Reshaping an antibody against a Neisseria DUF2846 protein

The target is a DUF2846 domain-containing protein from an unclassified Neisseria.

Target sequence: MSLAALMLSACAATGTQFDSFKQPSEGQAMLYVYRPKAFVGGGTHFKVAANDTIIGRLRNGGYVEKELPPGEYDVWAQTEAKRSTLVELKPNETRCVRASIDMGVWVGRPHFETVSLNECKKGIQGLKQSF

Starting antibody Fv, with heavy chain (HC) and light chain (LC) each numbered sequentially: VH: QVQLQQSGADLVRPGASVKLSCTASGFTFTARAIHWVKQRPEQGLEWIGRIEPKYGHTKYAPKFQDKATLTADTSSNTAYLQLSSLTSEDTAVYYCGRFPSDSSWGQGTTLTVSS VL: DIVMTQSQKLMSTSVGDRVSITCKASQIIDDMLAWYQQKPGQSPKPLIYLISYRHTGVPDRFTGSGSGTDFTLTINNVQSDDLADYFCLQTNEDGATFGAGTKLELK

The predicted pose of the binder on its target:
Amino acid sequence: MSLAALMLSACAATGTQFDSFKQPSEGQAMLYVYRPKAFVGGGTHFKVAANDTIIGRLRNGGYVEKELPPGEYDVWAQTEAKRSTLVELKPNETRCVRASIDMGVWVGRPHFETVSLNECKKGIQGLKQSF
Amino acid sequence: QVQLQQSGADLVRPGASVKLSCTASGFTFTARAIHWVKQRPEQGLEWIGRIEPKYGHTKYAPKFQDKATLTADTSSNTAYLQLSSLTSEDTAVYYCGRFPSDSSWGQGTTLTVSS
Amino acid sequence: DIVMTQSQKLMSTSVGDRVSITCKASQIIDDMLAWYQQKPGQSPKPLIYLISYRHTGVPDRFTGSGSGTDFTLTINNVQSDDLADYFCLQTNEDGATFGAGTKLELK
């Protein structure tokens, strides 16, 4: 196995495989941020924040989950550039953000897109919780 | 241009209450928490608390739990800090701020509590 | 509550020097660690966020590093304009905590 292949394998998510969306506690919300496996940009990983709190490290083929109070959140990450999207979380709601990598000058850049739960369920299948 | 414009200096008596304002422009007001910070003369920065403007969710430092009340008015893009039962220890400059990423701070409001 | 300790209250230096300002957390924190500069009579100005990323407009002689509990702001090639107070800040879901500050002065 090449050294390059070992390094790419170490960048992938290794947590529990996604099973189902967790229900938020009464009056709270759930946020999922997931990153489908991709060959291009797979070695890049980044910590995802919601406003002023880090919610997890997002690796290729991974997802993070966080229970948050209702609110409007700036969901963001930093590589060579900062990228973000706004997400409103209503009480008792589960929302999803799809992450991917755009081409950068030196390294890949995060890209975020809010998606429906239906799309999220399809895209998050087979992904592993990321750390 | 991101801006947090704070209300002007105030002089108040001990025992009174005061309400300081912070009006935001140049960003989506509801999308970021607004933090409040106290700085006494020649001293460091003390975090008072923050408010999430969309739903009014607040967090306070324990020291300020019974001193400060944070509110927000999304129709005017204005956050408020109310301080109650003022004493000389409340004499300070008060900042509102958006942080830590894309950080922006207001110019500060000087509050003087004097008999 | 997380306590952020800046053990050096005052540091004296000369123009052109390299200065390292430290900040220690009372427990392991995540990477939401920032640095601010404040001059007398002014609002704090952002320097660094997420441990090591410079805020827009901050000169590259300012660098941030660290992990876990130990964090450092390094100023290379100190300029007279760098005379100020420097504060670390951590934020998390429970709130925020500033360090007490380090004053940088010229000899």

Every structure and binding effect described here comes from computer prediction rather than a laboratory test.

The first mutant, HC R32->G, behaves as an improved binder in the prediction. The arginine in CDR-H1 only grazes target N51 and D74, whereas the glycine makes a backbone-to-backbone hydrogen bond with target E72. Nearby, HC E52 gains a hydrogen bond to target Y73. Removing a long side chain probably lets the loop settle against this strand of the target. This mutant becomes the current lead.

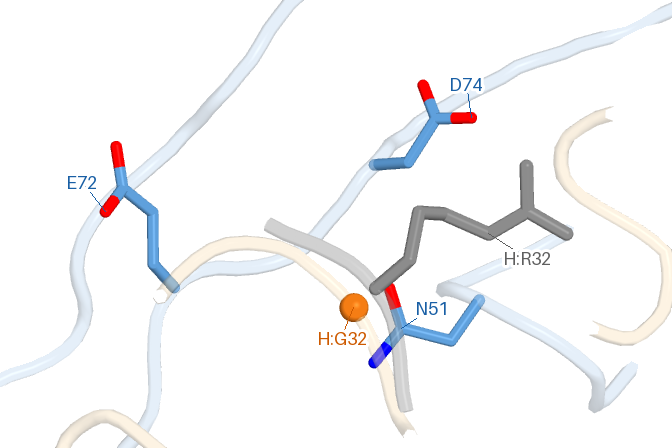
HC R32->G with target N51, E72 and D74, showing the old side chain in gray, the new one in orange and target residues in blue. Only one of the repeated predictions is pictured each time, with dashes for its possible hydrogen bonds; some don't hold up in repeat predictions, and the text doesn't count them.

Next to the current lead, the mutant with HC H35->Y, LC D31->G and LC N92->Y is predicted to bind far worse. In the lead, HC H35 hydrogen bonds to target D52, LC D31 forms a salt bridge with target K47, and LC N92 has a backbone hydrogen bond to target T53. The mutant cannot be placed reliably on the target, so its contacts are unknown and no single change can be blamed. All three are dropped.

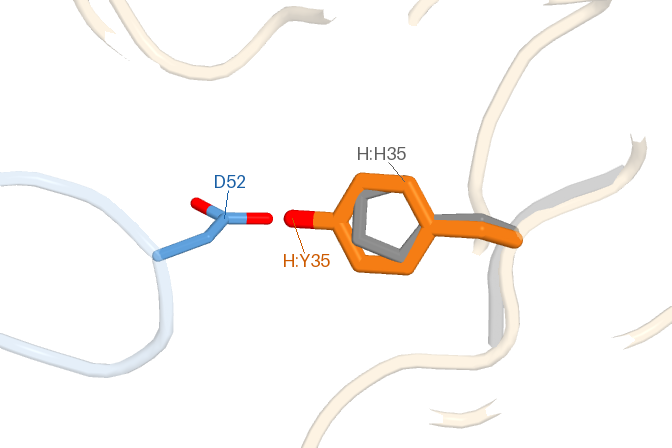
HC H35->Y near target D52, with the mutant laid onto the earlier design's pose.

It seems from the prediction that HC P100->A binds more strongly than the current lead. The CDR-H3 proline rests against target D52, while the alanine only brushes target N51, D52 and W76. HC R50 also loses its salt bridge to target D52, so the contacts do not explain the gain. Perhaps the loop benefits from shedding proline's rigid ring. The alanine is carried forward.

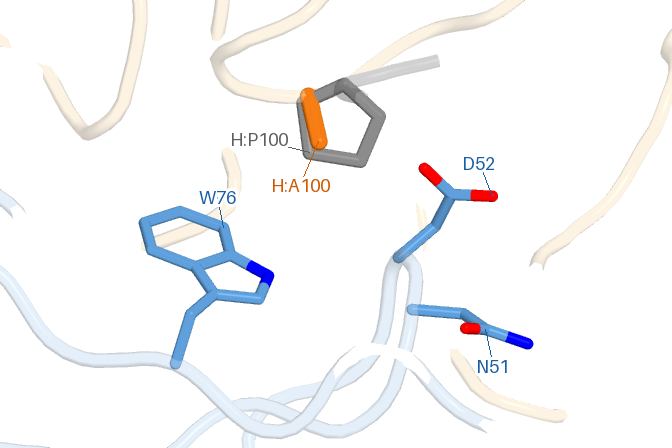
HC P100->A with target N51, D52 and W76.

The next mutant combines LC M32->L, LC T91->N and LC E93->I, and its computed binding is far weaker than the lead's. The methionine spreads across target D52, T53, I54 and W76, a patch the leucine hardly reaches. LC N91 still hydrogen bonds to target D52, but the isoleucine gives up the glutamate's salt bridge to target K66 and its backbone hydrogen bond to target T53. A looser hydrophobic fit and a lost charge pair could both contribute. The lead stays as it is.

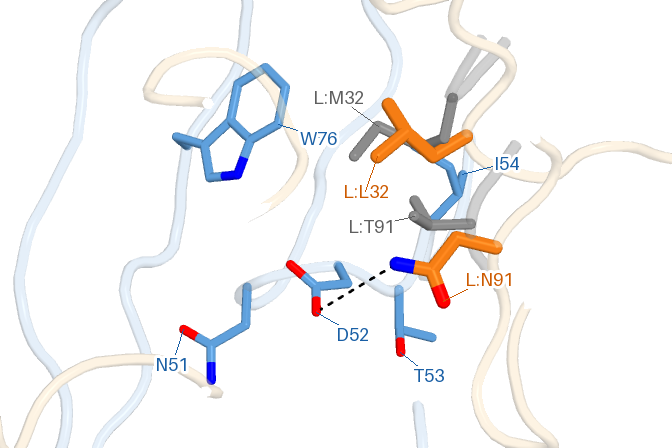
LC M32->L and LC T91->N with target N51, D52, T53, I54 and W76.

Taken alone, LC Y49->F is expected to bind about as tightly as the current lead. This framework tyrosine lies against target W76 and Q78 and hydrogen bonds to the latter. Phenylalanine keeps the ring contacts and loses only the hydrogen bond, which suggests that the hydroxyl adds little. The lead keeps its tyrosine.

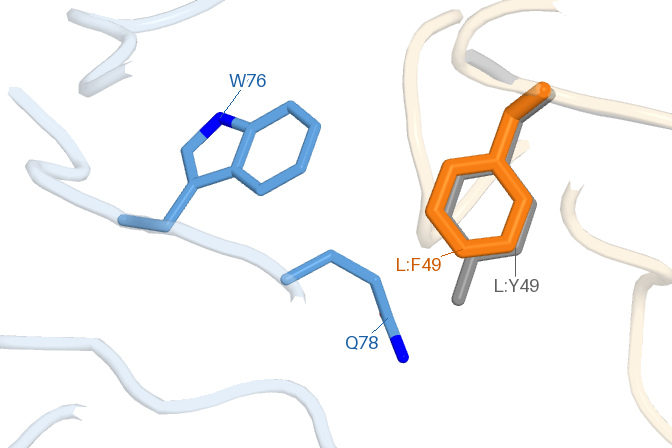
LC Y49->F with target W76 and Q78.

With HC F99->V, LC Y49->E and LC Y53->A, the antibody is modelled as a severely compromised binder. In the lead, the two tyrosines cover target W76 and Q78 between them, and HC F99 just reaches target D52. The mutant docks differently: HC V99 meets target W106, LC E49 contacts target T44 and V107, and LC A53 sits against target H45. Removing three aromatic rings may undermine the original fit, though their separate roles are unclear. None of the changes is kept.

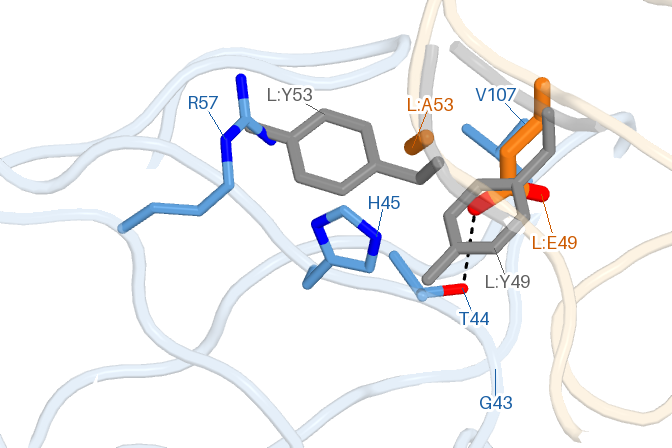
LC Y49->E and LC Y53->A with target G43, T44, H45, R57 and V107, with the old binder laid onto the new pose.

Compared with the current lead, HC G32->Y binds worse in the prediction. The tyrosine reaches target D74, but the backbone hydrogen bond to target E72 disappears, and HC E52 trades its contact with target Y73 for a hydrogen bond to target N51. As with the original arginine, a bulky side chain seems to keep the loop from its best position. The glycine stays.

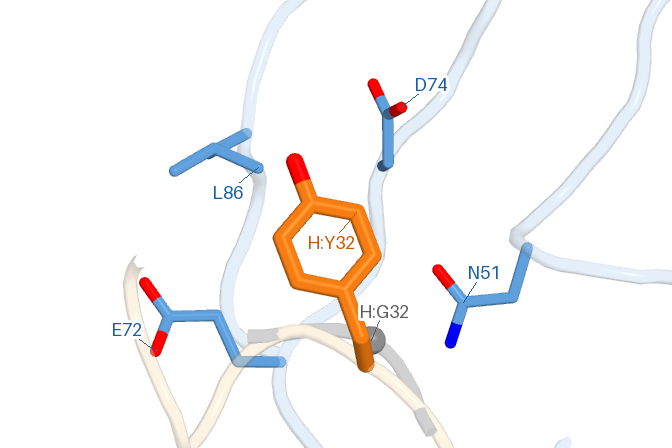
HC G32->Y with target N51, E72, D74 and L86.

HC F99->N appears to bind far less strongly than the lead, according to the prediction. The phenylalanine has only a glancing contact with target D52, and the asparagine mutant yields no trustworthy complex, so the contacts offer little explanation. The ring may support CDR-H3 or the pairing of the two chains, a job that a small polar residue would do poorly. The change is discarded.

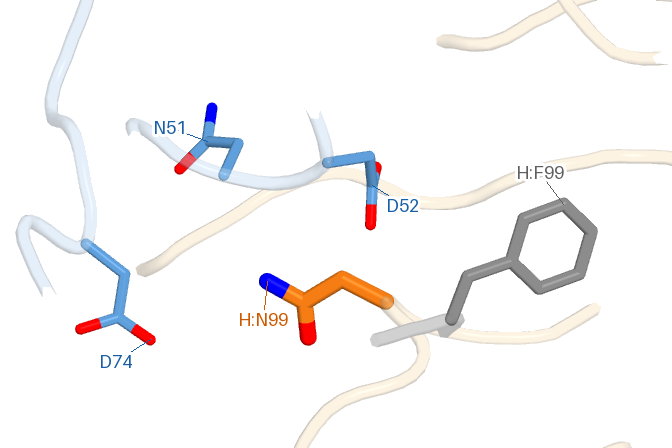
HC F99->N near target N51, D52 and D74, with the mutant laid onto the earlier design's pose.

For the mutant with HC E52->Q, HC D102->E and LC M32->I, predicted binding is stronger than that of the current lead. HC Q52 keeps the hydrogen bond to target Y73 while removing a negative charge near an acidic stretch of the target. HC E102 keeps the salt bridge to target K82 without the aspartate's close approach to the like-charged target D74. LC I32 holds on to target D52, I54 and W76 but not T53, and LC D31 loses its salt bridge to target K47. Reduced repulsion is a plausible reason for the gain, but the changes cannot be credited separately. All three enter the lead.

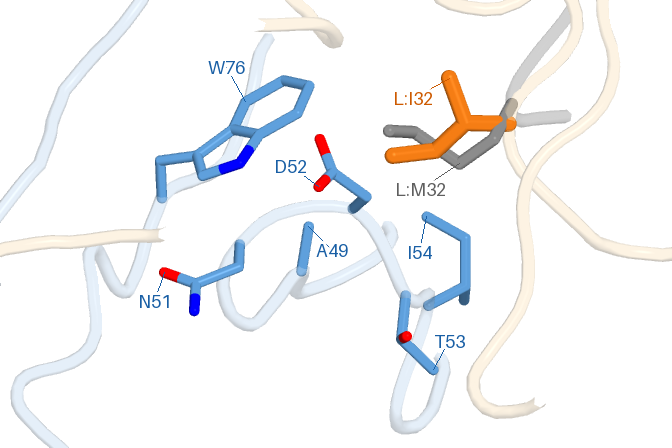
LC M32->I with target A49, N51, D52, T53, I54 and W76.

On its own, HC G32->E is expected to bind far less tightly than the lead. The glycine's backbone bonds to target E72, while the glutamate mutant has no dependable placement. It probably adds both bulk and negative charge beside target E72 and D74, a poor match on both fronts. The glycine is retained.

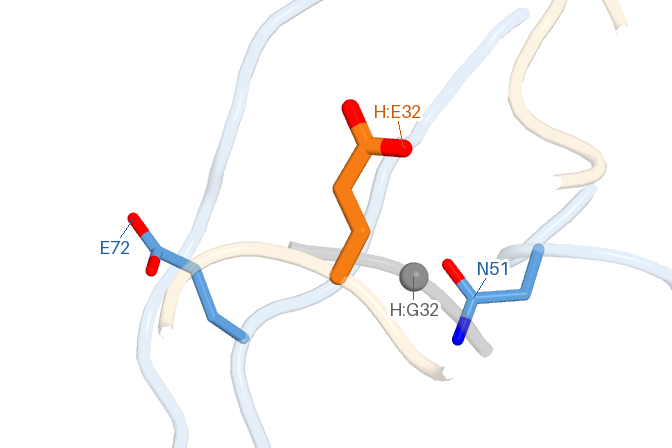
HC G32->E near target N51 and E72, with the mutant laid onto the earlier design's pose.

LC D31->L comes out of the prediction as a binder equivalent to the current lead. Aspartate and leucine alike only skim target I54. LC D30 gains contact with that isoleucine, while HC A100 and S101 slip away from target W76. With the salt bridge to target K47 already gone, this CDR-L1 position seems to matter little, and the aspartate stays.

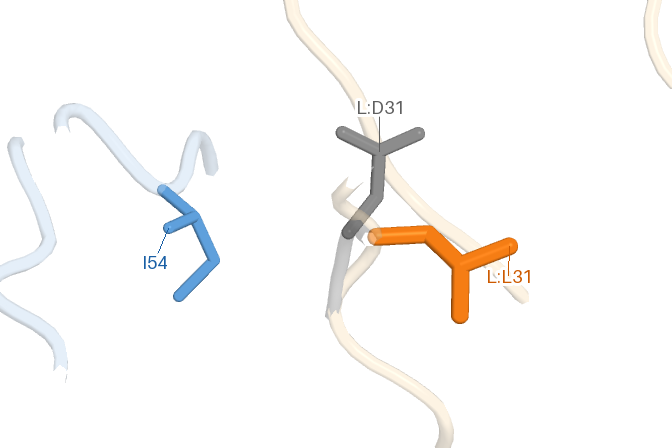
LC D31->L with target I54.

Set against the lead, the mutant with HC Q52->W, HC E102->Q and LC Y49->Q binds far worse in the model. The tryptophan leans on target P69 in place of the glutamine's hydrogen bond to target Y73. Neutral HC Q102 loses the salt bridge to target K82, and LC Q49 keeps target W76 but lets go of Q78. New polar contacts from HC K54 and S101 apparently fail to compensate, and the lead is unchanged.

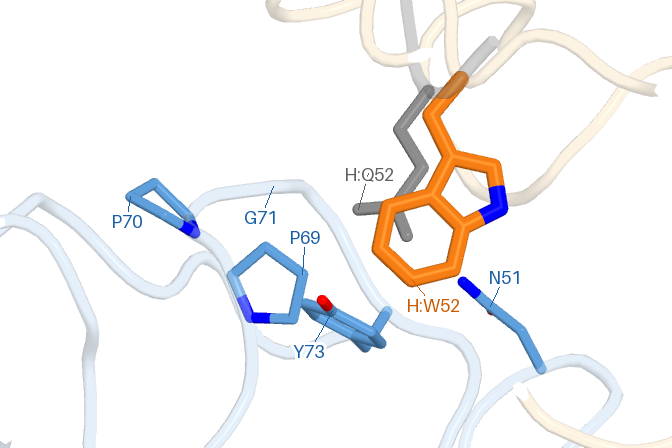
HC Q52->W with target N51, P69, P70, G71 and Y73.

The prediction suggests that HC A31->H binds less strongly than the current lead. Like the alanine, the histidine sits against target E72 and L86, and it adds a hydrogen bond to the glutamate. HC K54 gains a salt bridge to target E72 but leaves E88, and HC A100 leaves target W76. The larger side chain may shift the fit enough to outweigh the new bonds. The alanine stays.

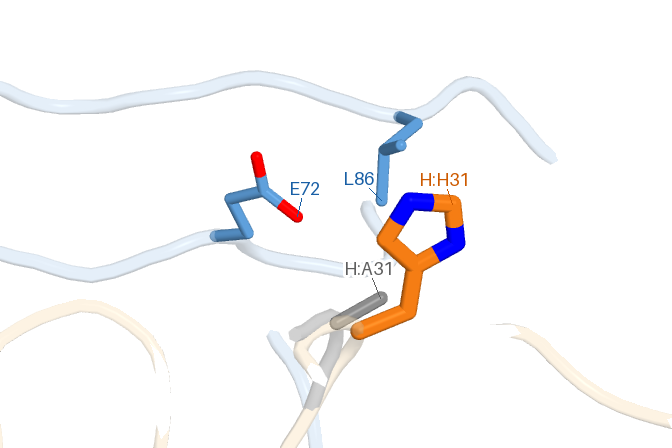
HC A31->H with target E72 and L86.

When LC Y49->Q is made by itself, computed binding is on par with the lead's. The glutamine still lies against target W76 and hydrogen bonds to target K82 instead of Q78, while HC S101 loses its hold on that lysine. An aromatic ring therefore looks optional here, and the large drop when this change accompanied HC Q52->W and E102->Q probably involves one or both of those. The lead keeps the tyrosine.

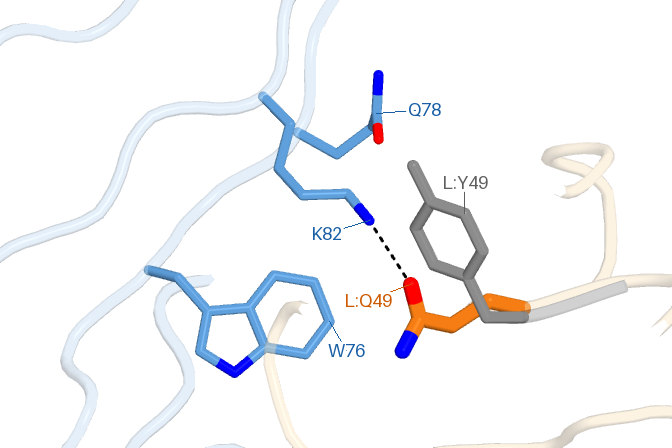
LC Y49->Q with target W76, Q78 and K82.

The best design carries HC R32->G, E52->Q, P100->A and D102->E together with LC M32->I. It has a confidently modelled interface and is predicted to bind far better than the starting antibody.

Its sequence is: VH: QVQLQQSGADLVRPGASVKLSCTASGFTFTAGAIHWVKQRPEQGLEWIGRIQPKYGHTKYAPKFQDKATLTADTSSNTAYLQLSSLTSEDTAVYYCGRFASESSWGQGTTLTVSS VL: DIVMTQSQKLMSTSVGDRVSITCKASQIIDDILAWYQQKPGQSPKPLIYLISYRHTGVPDRFTGSGSGTDFTLTINNVQSDDLADYFCLQTNEDGATFGAGTKLELK

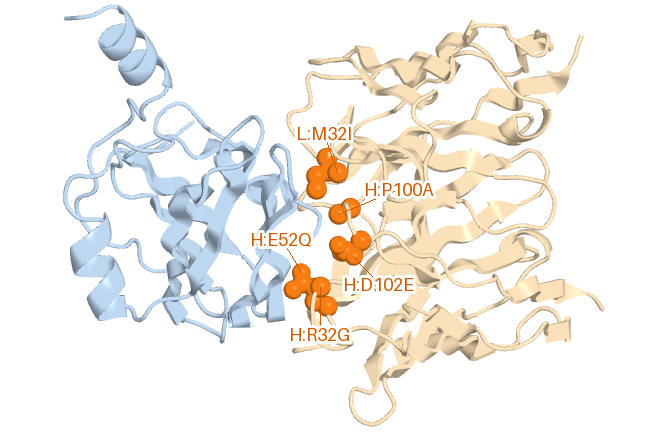
The whole final complex, with the target in pale blue, the binder in pale orange and side chains that differ from the start as orange spheres.

For this target, the predictions favor small residues in CDR-H1 against the strand around target E72. The clearest preference is glycine at HC 32, where arginine, tyrosine and glutamate all fare worse, and alanine beats histidine at HC 31. In CDR-H3, they favor alanine over proline at HC 100 and keeping phenylalanine at HC 99, despite its slight contact.

The best model also uses a neutral hydrogen-bonding residue at HC 52 for target Y73, glutamates at HC 102 and LC 93 for target K82 and K66, and a hydrophobic side chain at LC 32 for target I54 and W76. HC H35 and LC T91 hydrogen bond to target D52. These positions were changed only in groups, so their individual worth is less certain, and HC K54 and Y55, which cover the area around target G71 and E88, are untested.

LC 31 tolerates leucine, and LC 49 accepts phenylalanine or glutamine, both of which stay in touch with target W76. The predictions argue against bulk at HC 31 and 32, negative charge crowded near target E72 and D74, and combinations that strip away the salt bridges or several aromatic rings at once.